Designing an antibody Fv against a helix-turn-helix domain-containing protein

The starting design is an antibody Fv, a pair of variable domains, modelled against a helix-turn-helix domain-containing protein. All structures and binding effects here come from computation and would have to be checked by experiment.

Target sequence: MSMDYKMSREEIEKLVNQVVLTANETANLLDVTTQRLHVLVKQGRLVPIKVVDRVSLYFREDVEKLAEELGDLRGKYRPYE

Starting design: VH: EVQLQQSGPVLVKPGASVKISCKASGYDFTGNNMHWVRQSNGKSLEWIGRIFPSIGLTSYKHNFKDKASLTVDKSSSTAYMELHSLTSEDSAVYYCARIKKQYWGQGTTLTVSS VL: QAVVTQESALTTSPGETVTLTCRSSTGAITEDVYVNWVQEKPDHLFTGLIAGTSERIPGVPARFSGSLIGDKAALTITGAQTEDEAIYFCALLIKNLMVFGGGTKLTVL

The predicted pose of the binder on its target:
């Protein structure tokens, strides 16, 4: 697949560093514990782009979207309003 | 040992700008949010915003969007907050903090006085 | 804009159980809201207690616990001690913004 690798190594490294987050980086960006992150992933609220053994990687845009969704107090059920 | 060392107290006149520094050591600076908080009259805490240094991602409380500018220098593990168009209402103690791990800087007292 | 409300002051005695609460003006505090509790002692000494509603920060005494009670977040001190006299803040992570409560001054007589 020669078209998939036309970028220089330096360009690829820069892109990966900008758009790929580890599990620990993801939890840190969201300001949640790793335990909370595991729950969010198990619930399907965040889907890793790659999982190898105990390593999971996340797409930055997905993490930023989740950050904007977490703690929405106007959720789908409002029993006290 | 985690340390957040802030720059010293500042006395300025209304209309000025100031830049407060927060030098971090003892943890992975680039991979963790740095939060900025102020405390007026020794009581209320107000969250100002945060920066995630590795990618420069910022979020601000709406009333601070035009008041504060957050930056980092990754090579020196130092976060900066620049405050613009200061008024006496901006007089407070300003903190940098790692909220998730609950490490707080020692505070920077800002006094805006005629 | 969410307003986070706490009791302004509470008084307890050594050995008593006391519960501090944290309420949001915009709705119920659910498990989706990341709730932190922070203690302030004299000389602006801030110490984190609870992360993520109920997870005690390592090194924090076991007498501190966090929970959700009804629509509110709660910090419970089971067997309060004289050194627990402090100001306690809750902080809520709401849609990528952090909102602090006004703080509760706890007096231990």
């Amino acid at each position: 697949m020669s078209m998939d690798y036309k970028m220089s190594r330096e360009e690829i490294e820069k892109l990966v560093n900008q758009v790929v987050l580890t599990a620990n980086e993801t939890a840190n960006l969201l300001d949640v514990t790793t335990q909370r992150l595991h729950v969010l992933v198990k619930q399907g609220r965040l889907v890793p782009i790659k999982v190898v053994d105990r390593v999971s990687l996340y797409f930055r845009e997905d993490v930023e979207k989740l950050a904007e969704e977490l703690g929405d107090l106007r959720g789908k059920y409002r029993p006290y309003e | 040992e985690v340390q957040l060392q802030q720059s010293g107290p500042v006395l300025v006149k209304p209309g000025a700008s100031v830049k407060i520094s927060c030098k971090a050591s003892g943890y992975d600076f680039t991979g963790n949010n740095m939060h900025w908080v102020r405390q007026s009259n020794g009581k209320s805490l107000e969250w100002i915003g945060r920066i995630f240094p590795s990618i420069g991602l910022t979020s601000y409380k709406h009333n601070f969007k035009d008041k504060a500018s957050l930056t980092v220098d990754k090579s020196s593990s130092t976060a900066y907050m620049e405050l613009h168009s200061l008024t006496s209402e901006d007089s407070a103690v300003y903190y940098c903090a790692r909220i998730k791990k609950q490490y707080w800087g020692q505070g920077t007292t800002l006094t805006v006085s005629s | 804009q969410a307003v986070v409300t706490q009791e302004s002051a509470l008084t307890t005695s050594p050995g008593e159980t006391v519960t501090l609460t944290c309420r949001s003006s915009t709705g119920a505090i659910t498990e989706d809201v990341y709730v932190n509790w922070v203690q302030e002692k004299p000389d602006h000494l801030f110490t984190g207690l609870i992360a993520g509603t109920s997870e005690r920060i390592p090194g924090v005494p076991a007498r501190f616990s966090g929970s959700l009670i009804g629509d509110k977040a709660a910090l419970t001190i089971t067997g309060a001690q004289t050194e627990d006299e402090a100001i306690y803040f809750c902080a809520l992570l709401i849609k990528n913004l952090m909102v602090f409560g006004g703080g509760t001054k706890l007096t231990v007589l």

Residues are numbered sequentially along each chain, without an antibody numbering scheme. The heavy-chain loops gather around the target's Asn28 and Leu29, at the end of a helix, and Asp31 in the loop that follows. The light-chain loops reach the target's Arg36, Arg45 and the stretch from Ala67 to Asp72. Each mutant is built from and compared with the parent, meaning the best design so far.

1. What happens with heavy-chain H35V + light-chain D32N? Heavy-chain His35 hydrogen-bonds to target Asp31, while light-chain Asp32 forms a salt bridge with target Arg45 and holds Leu70 and Gly71. The mutant ranks far lower, and no reliable pose emerges. Valine cannot make the hydrogen bond and asparagine lacks the charge, so either loss could be responsible.

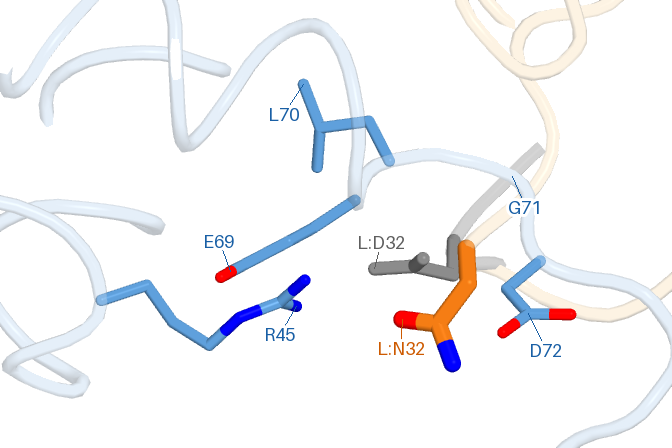
Light-chain D32N is overlaid on the parent's pose near target Arg45, Leu70 and Gly71, with the old side chain gray, the new one orange and target residues blue. Each close-up shows one of several predicted models, with close polar atoms joined by dashes; only those that persist from model to model count as bonds in the text.

2. How does heavy-chain G31D fare? Gly31, in CDR-H1, bonds to target Asn28 through its backbone. The edit is computed to be strongly unfavorable, and the model cannot place the mutant with confidence. In this loop as it stands, an added acidic side chain may be hard to accommodate near target Glu25.

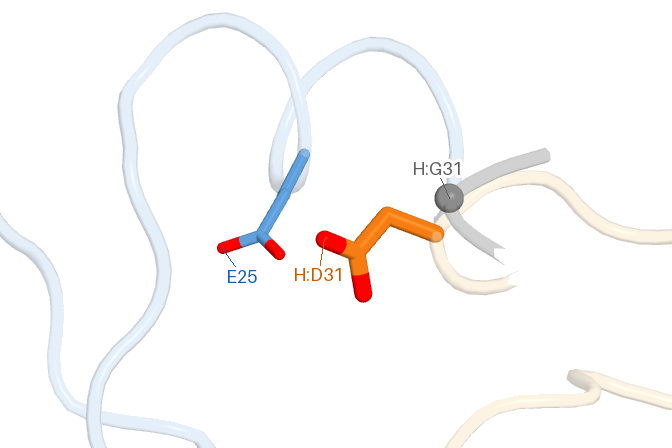
Heavy-chain G31D is overlaid on the parent's pose beside target Glu25.

3. Next door, what does heavy-chain N32Y do? Asn32 rests against target Asn28 and hydrogen-bonds to it. This mutant is a poorer predicted binder, with an uncertain pose. A large aromatic ring probably cannot reproduce the close polar fit of the small amide.

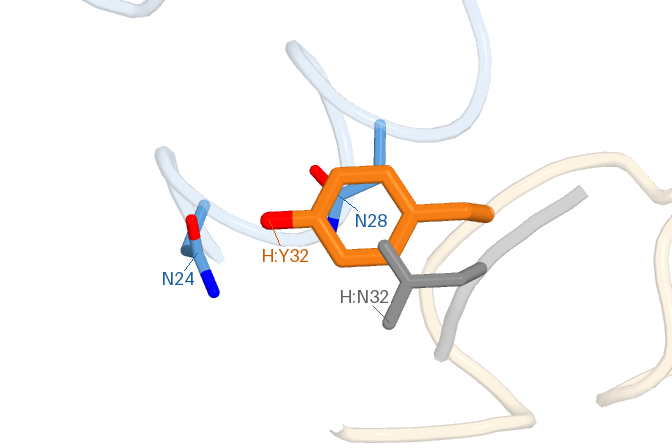
Heavy-chain N32Y is overlaid on the parent's pose near target Asn24 and Asn28.

4. What about heavy-chain G31D + N33T? Gly31 has its backbone bond to target Asn28, and Asn33 bonds to target Asp31 and the backbone of Asn28 and Leu29. The pair comes out ahead in the prediction and becomes the parent. The backbone of the new aspartate bonds to target Asn24 and Asn28, Thr33 concentrates on Asn28, and heavy-chain Ser54 reaches target Glu25, although CDR-H2 gives up some packing. Since G31D alone fares badly, threonine seems to let the loop settle differently, but its effect without the aspartate is untested.

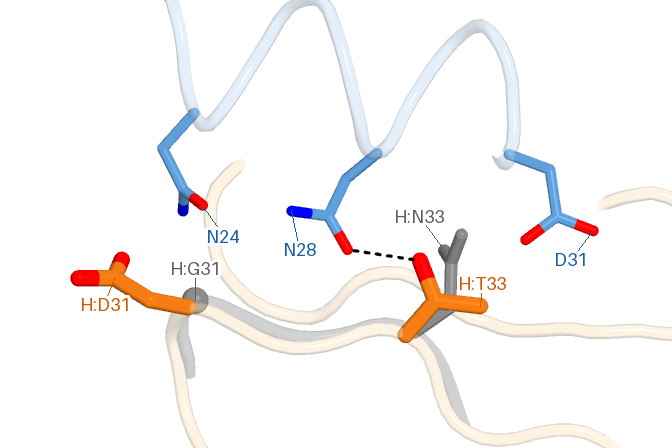
Heavy-chain G31D + N33T is shown near target Asn24, Asn28 and Asp31, with the old binder overlaid on the new pose.

5. Where does heavy-chain D31G + light-chain Y34D lead? Heavy-chain Asp31 bonds to target Asn24 and Asn28; light-chain Tyr34 lies against target Val32 and Arg36 and bonds to the Thr33 backbone. The result is a large predicted loss. The Fv adopts another pose, in which the glycine bonds to the target's Leu29 backbone and the new aspartate only grazes target Thr33. Splitting the heavy-chain Asp31 and Thr33 pair may be the cause, though both edits could contribute.

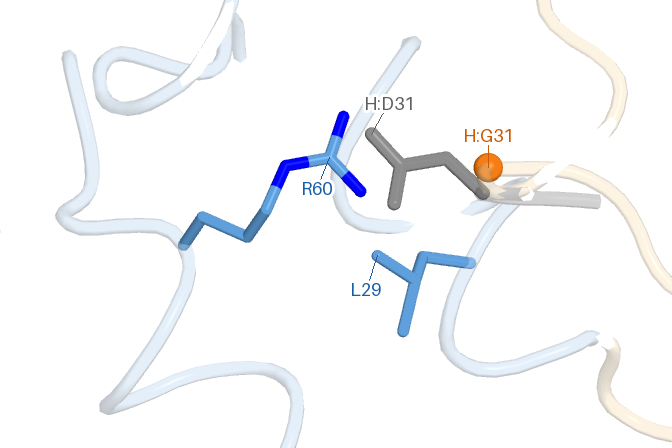
Heavy-chain D31G is shown near target Leu29 and Arg60, with the old binder overlaid on the new pose.

6. And heavy-chain L57D + light-chain Y34D? Leu57, in CDR-H2, touches target Leu29, and Tyr34 has the contacts just described. This mutant ranks higher and takes over as the parent. Heavy-chain Asp57 keeps the Leu29 contact and adds a salt bridge to target Arg60, despite sitting near the like-charged Glu64. Light-chain Asp34 rests against target Arg36. Pairing acids with arginines plausibly outweighs the polar contacts lost elsewhere, though neither edit can claim the gain alone.

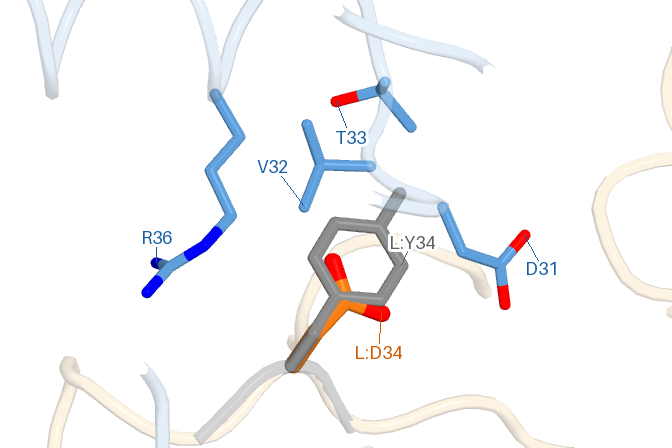
Light-chain Y34D is shown with target Asp31, Val32, Thr33 and Arg36.

7. How does heavy-chain F52M + light-chain T30S compare? Phe52 lies against target Glu25 and Asn28, whereas Thr30 has no lasting target contact. The mutant comes out behind in the prediction. Methionine keeps both contacts and adds target Leu29, and serine stays uninvolved, but heavy-chain Arg50 and Asp57 lose their packing on target Asp31 and Leu29, respectively. A rigid ring may support these neighbors better than a flexible chain, although the serine could also matter.

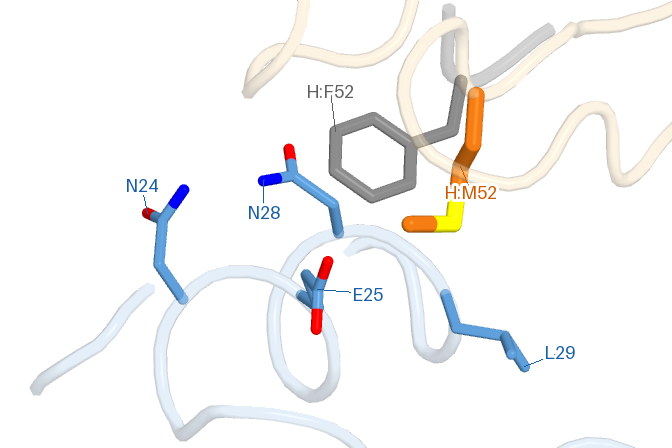
Heavy-chain F52M is shown with target Asn24, Glu25, Asn28 and Leu29.

8. What follows from heavy-chain R50W + light-chain N96S? Arg50 bonds to the target's Leu29 backbone and leans on its Asp31. Asn96, in CDR-L3, sits on target Ala67 with a backbone bond and also bonds to Glu68. The prediction is much poorer and yields no dependable pose. Tryptophan puts a bulky neutral ring where a positive charge faced an acid, a plausible cause that cannot be separated here from the serine.

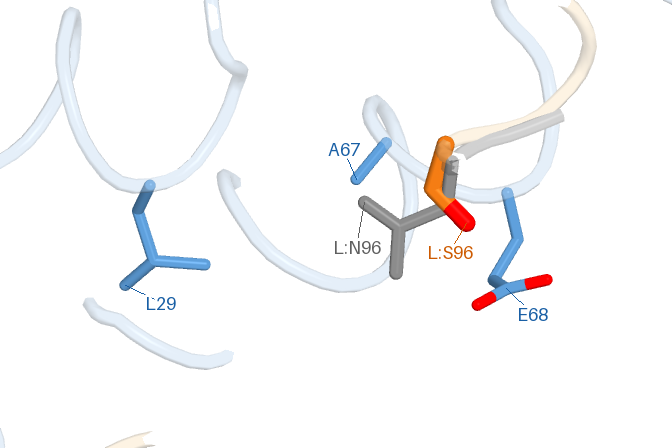
Light-chain N96S is overlaid on the parent's pose near target Leu29, Ala67 and Glu68.

9. What is the effect of light-chain I94L + K95R? Ile94 brushes target Leu70, Gly71 and Leu73. Lys95 lies along target Glu68 and Asp72, near Arg74, and pairs its backbone with that of Leu70. The mutant ranks far lower, with its placement unresolved. Both edits preserve chemical class, so CDR-L3 may be sensitive to exact shape, but the contacts offer no firm explanation.

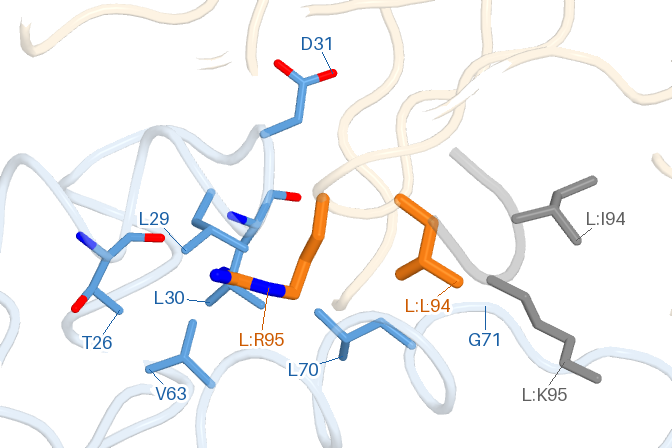
Light-chain I94L + K95R is overlaid on the parent's pose near target Leu29, Asp31, Leu70 and Gly71.

10. How does heavy-chain I55L turn out? Ile55, in CDR-H2, rests on target Glu25. The edit is computed to be favorable, and this mutant is the new parent. Leucine retains Glu25 and also reaches target Leu29. Moving the branch one carbon farther from the backbone probably lets the side chain cover more of this hydrophobic spot.

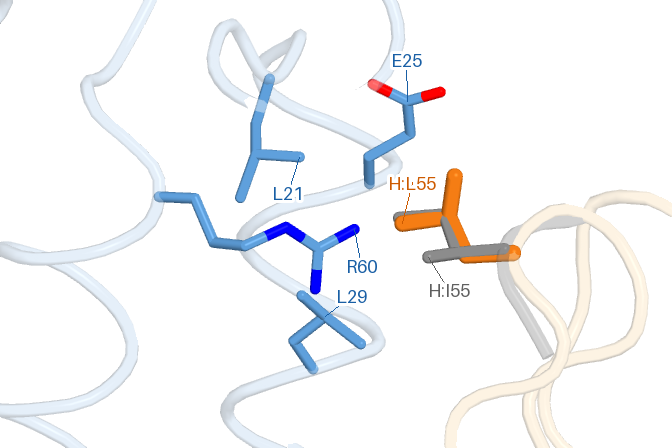
Heavy-chain I55L is shown with target Leu21, Glu25, Leu29 and Arg60.

11. What comes of light-chain A51F + E55G? Ala51, in the framework, only skims target Thr33, while Glu55 in CDR-L2 bonds to Thr33 and lies against it and Gln35. The mutant falls far behind in the prediction and lacks a trustworthy pose. Glycine removes the bonding side chain, and phenylalanine may crowd the same area.

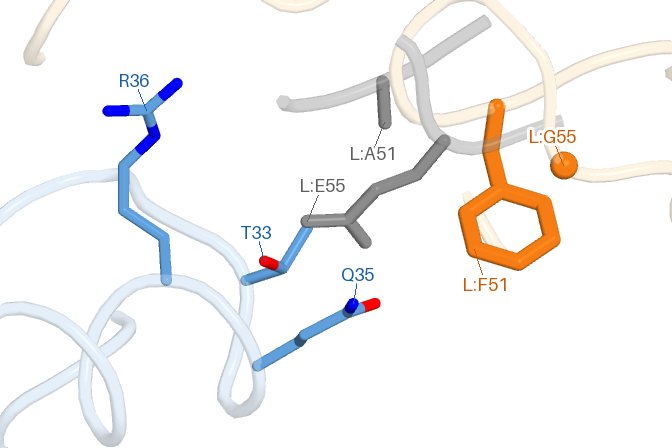
Light-chain A51F + E55G is shown with target Thr33, Gln35 and Arg36.

12. What does light-chain G27F + K95W bring? Gly27 has a glancing contact with target Leu73, and Lys95 meets target Glu68, Leu70 and Asp72. This is a much poorer predicted binder. Phenylalanine finds target Tyr77 and tryptophan lies on Glu68 and Gly71, but the Leu70 backbone bond and Asp72 contact disappear, along with some heavy-chain contacts. The new rings seem to be a poor substitute for lysine's fit along an acidic stretch.

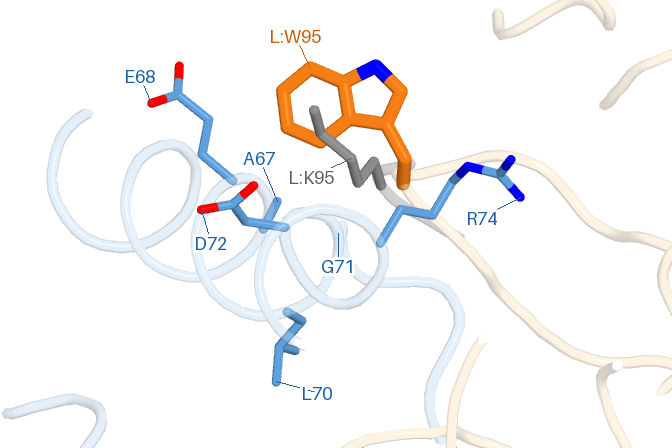
Light-chain K95W is shown with target Glu68, Leu70, Gly71, Asp72 and Arg74.

13. How about heavy-chain D57E + light-chain G52F? Asp57 touches target Leu29 and forms a salt bridge with Arg60, close to Glu64; Gly52 just reaches target Thr33. The pair is computed to be strongly unfavorable, leaving the pose in doubt. A longer acid might approach Glu64 too closely, or the ring might not fit where glycine sat.

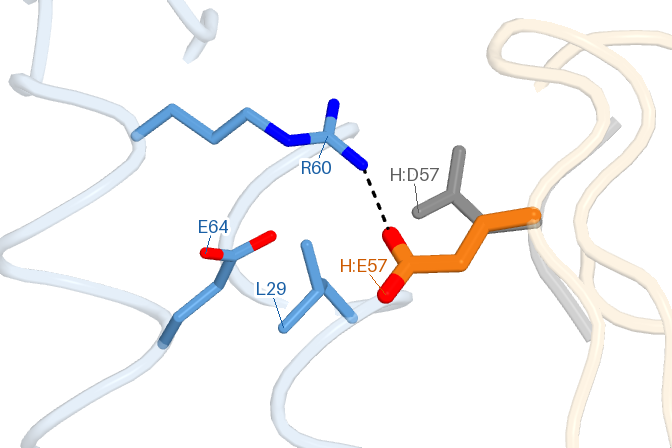
Heavy-chain D57E is shown with target Leu29, Arg60 and Glu64.

14. Where does heavy-chain T33K + light-chain A51Q land? Heavy-chain Thr33 bonds to target Asn28 through both backbone and side chain, and Ala51 makes only a faint contact with target Thr33. It lands far lower in the ranking, without a settled pose. Lysine is probably too long to repeat threonine's short-range bonds, though glutamine's added bulk may contribute.

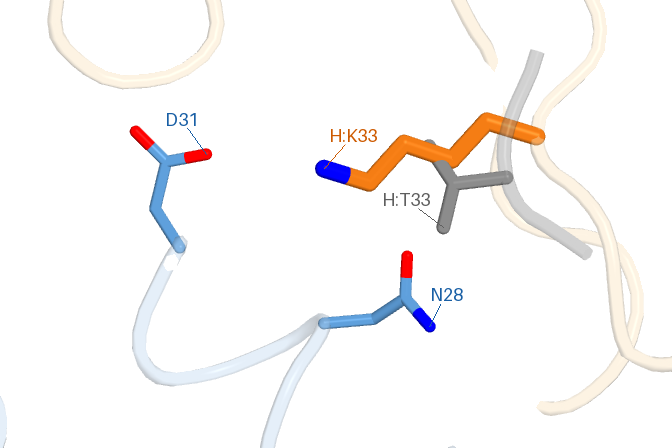
Heavy-chain T33K is shown with target Asn28 and Asp31.

15. What results from heavy-chain L55D + K100R? Leu55 covers target Glu25 and Leu29. Lys100, in CDR-H3, lies on target Asp31 and Val32 and bonds to the Asp31 backbone. The predicted loss is large, and no convincing complex appears. Aspartate would trade hydrophobic packing for a like charge beside Glu25, while arginine's broader tip may not fit lysine's place.

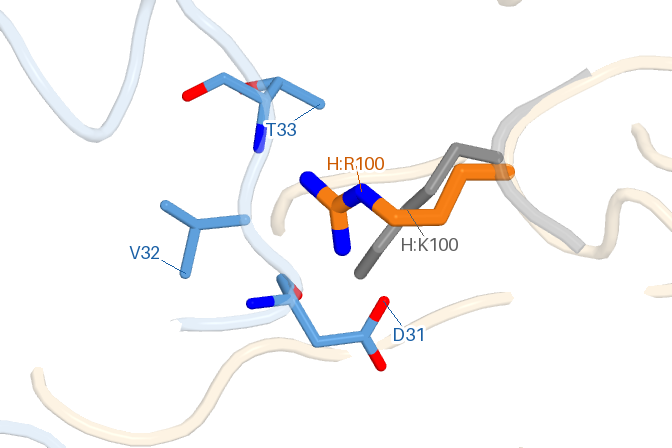
Heavy-chain K100R is overlaid on the parent's pose near target Asp31, Val32 and Thr33.

16. Does heavy-chain I99H change the prediction? Ile99, also in CDR-H3, makes no consistent contact with the target. The mutant ranks much lower and cannot be placed reliably. Target contacts do not explain this; isoleucine may support the loop that presents heavy-chain Lys100.

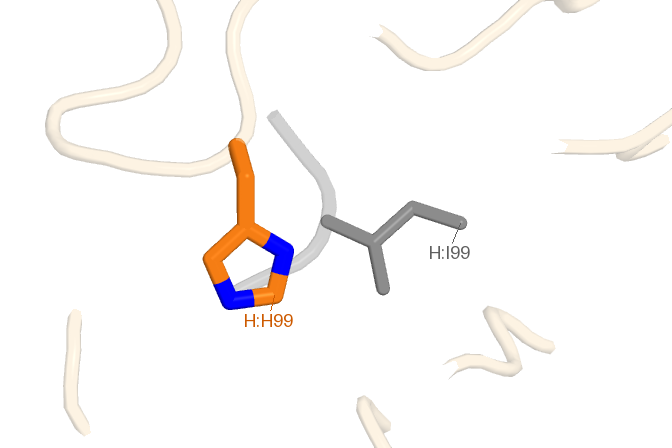
Heavy-chain I99H is shown with no target residue close enough to draw.

17. What does light-chain N96R do? Asn96 rests on target Ala67 and shares a backbone hydrogen bond with it. The prediction is essentially unchanged, so the parent stays. Arginine lies on target Ala67 and Glu68 but loses that bond, and heavy-chain Arg50 shifts its own bond from the target's Leu29 backbone to that of Asn28. The added packing may offset the loss. This tolerance also hints that R50W was the more damaging edit in mutant 8.

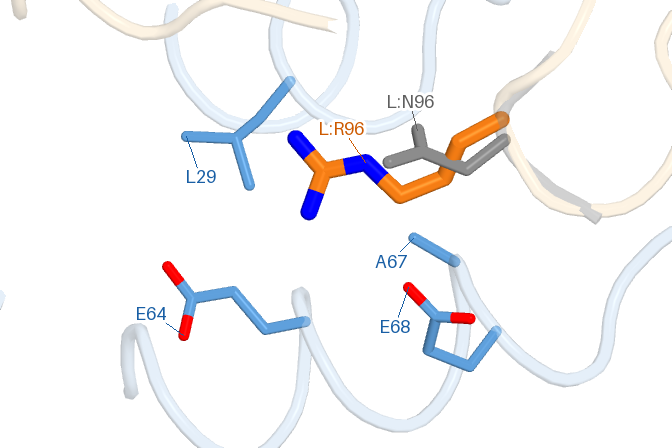
Light-chain N96R is shown with target Leu29, Glu64, Ala67 and Glu68.

18. How does light-chain G27K fare? Gly27, in CDR-L1, scarcely touches target Leu73. The mutant ranks about level with the parent and is not carried forward. Lysine rests on target Leu73 and Arg74, perhaps gaining little because this is the rim of the interface and the arginine shares its charge. That this position accepts a long side chain casts more suspicion on K95W in mutant 12.

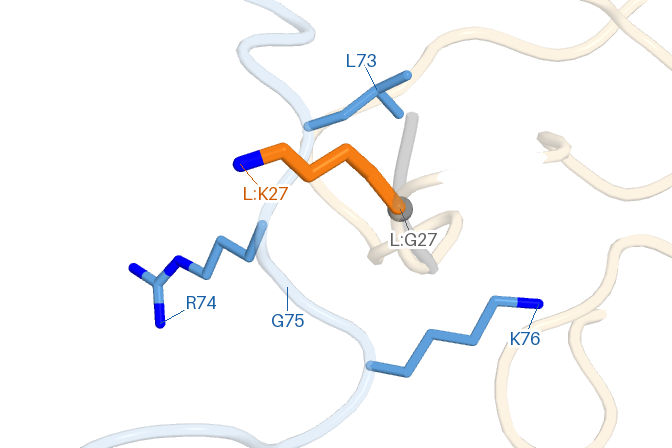
Light-chain G27K is shown with target Leu73, Arg74, Gly75 and Lys76.

The best design overall is mutant 10, carrying heavy-chain G31D + N33T + I55L + L57D and light-chain Y34D. It ranks far above the start, and its interface is modelled with confidence.

Final design: VH: EVQLQQSGPVLVKPGASVKISCKASGYDFTDNTMHWVRQSNGKSLEWIGRIFPSLGDTSYKHNFKDKASLTVDKSSSTAYMELHSLTSEDSAVYYCARIKKQYWGQGTTLTVSS VL: QAVVTQESALTTSPGETVTLTCRSSTGAITEDVDVNWVQEKPDHLFTGLIAGTSERIPGVPARFSGSLIGDKAALTITGAQTEDEAIYFCALLIKNLMVFGGGTKLTVL

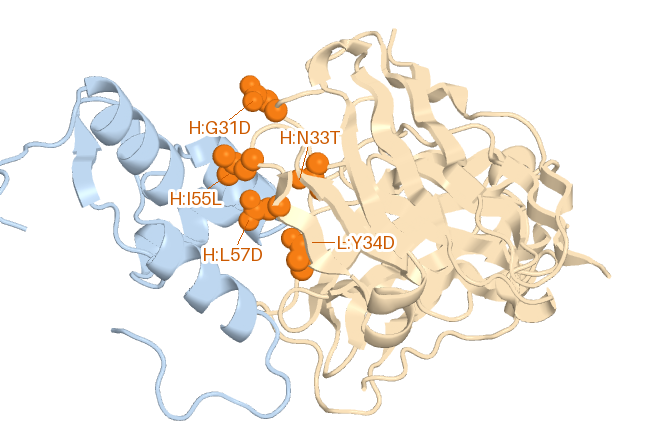
The whole final complex is shown with the target pale blue, the binder pale orange and side chains that differ from the start as orange spheres.

What, then, does this target want? At its Asn24 and Asn28, the predictions favor compact polar residues, with heavy-chain Asp31 and Thr33 together and Asn32 retained. Over its Glu25 and Leu29 they favor hydrophobic cover from heavy-chain Phe52 and Leu55. Target Asp31 is met by heavy-chain His35, Arg50 and Lys100, which offer hydrogen-bond donors or positive charge.

The target's arginines appear to suit short acids: heavy-chain Asp57 at Arg60, light-chain Asp34 at Arg36 and light-chain Asp32 at Arg45. Light-chain Glu55 supplies an acceptor for target Thr33, and light-chain Lys95 follows the acidic stretch around target Leu70. Light-chain positions 27 and 96 accept long basic side chains without a predicted gain.

The predictions discourage replacing close polar contacts with large rings, removing the partners of charged target residues, and disturbing heavy-chain Ile99. Most of these preferences rest on paired edits, so they are firmer for the combinations than for any single residue.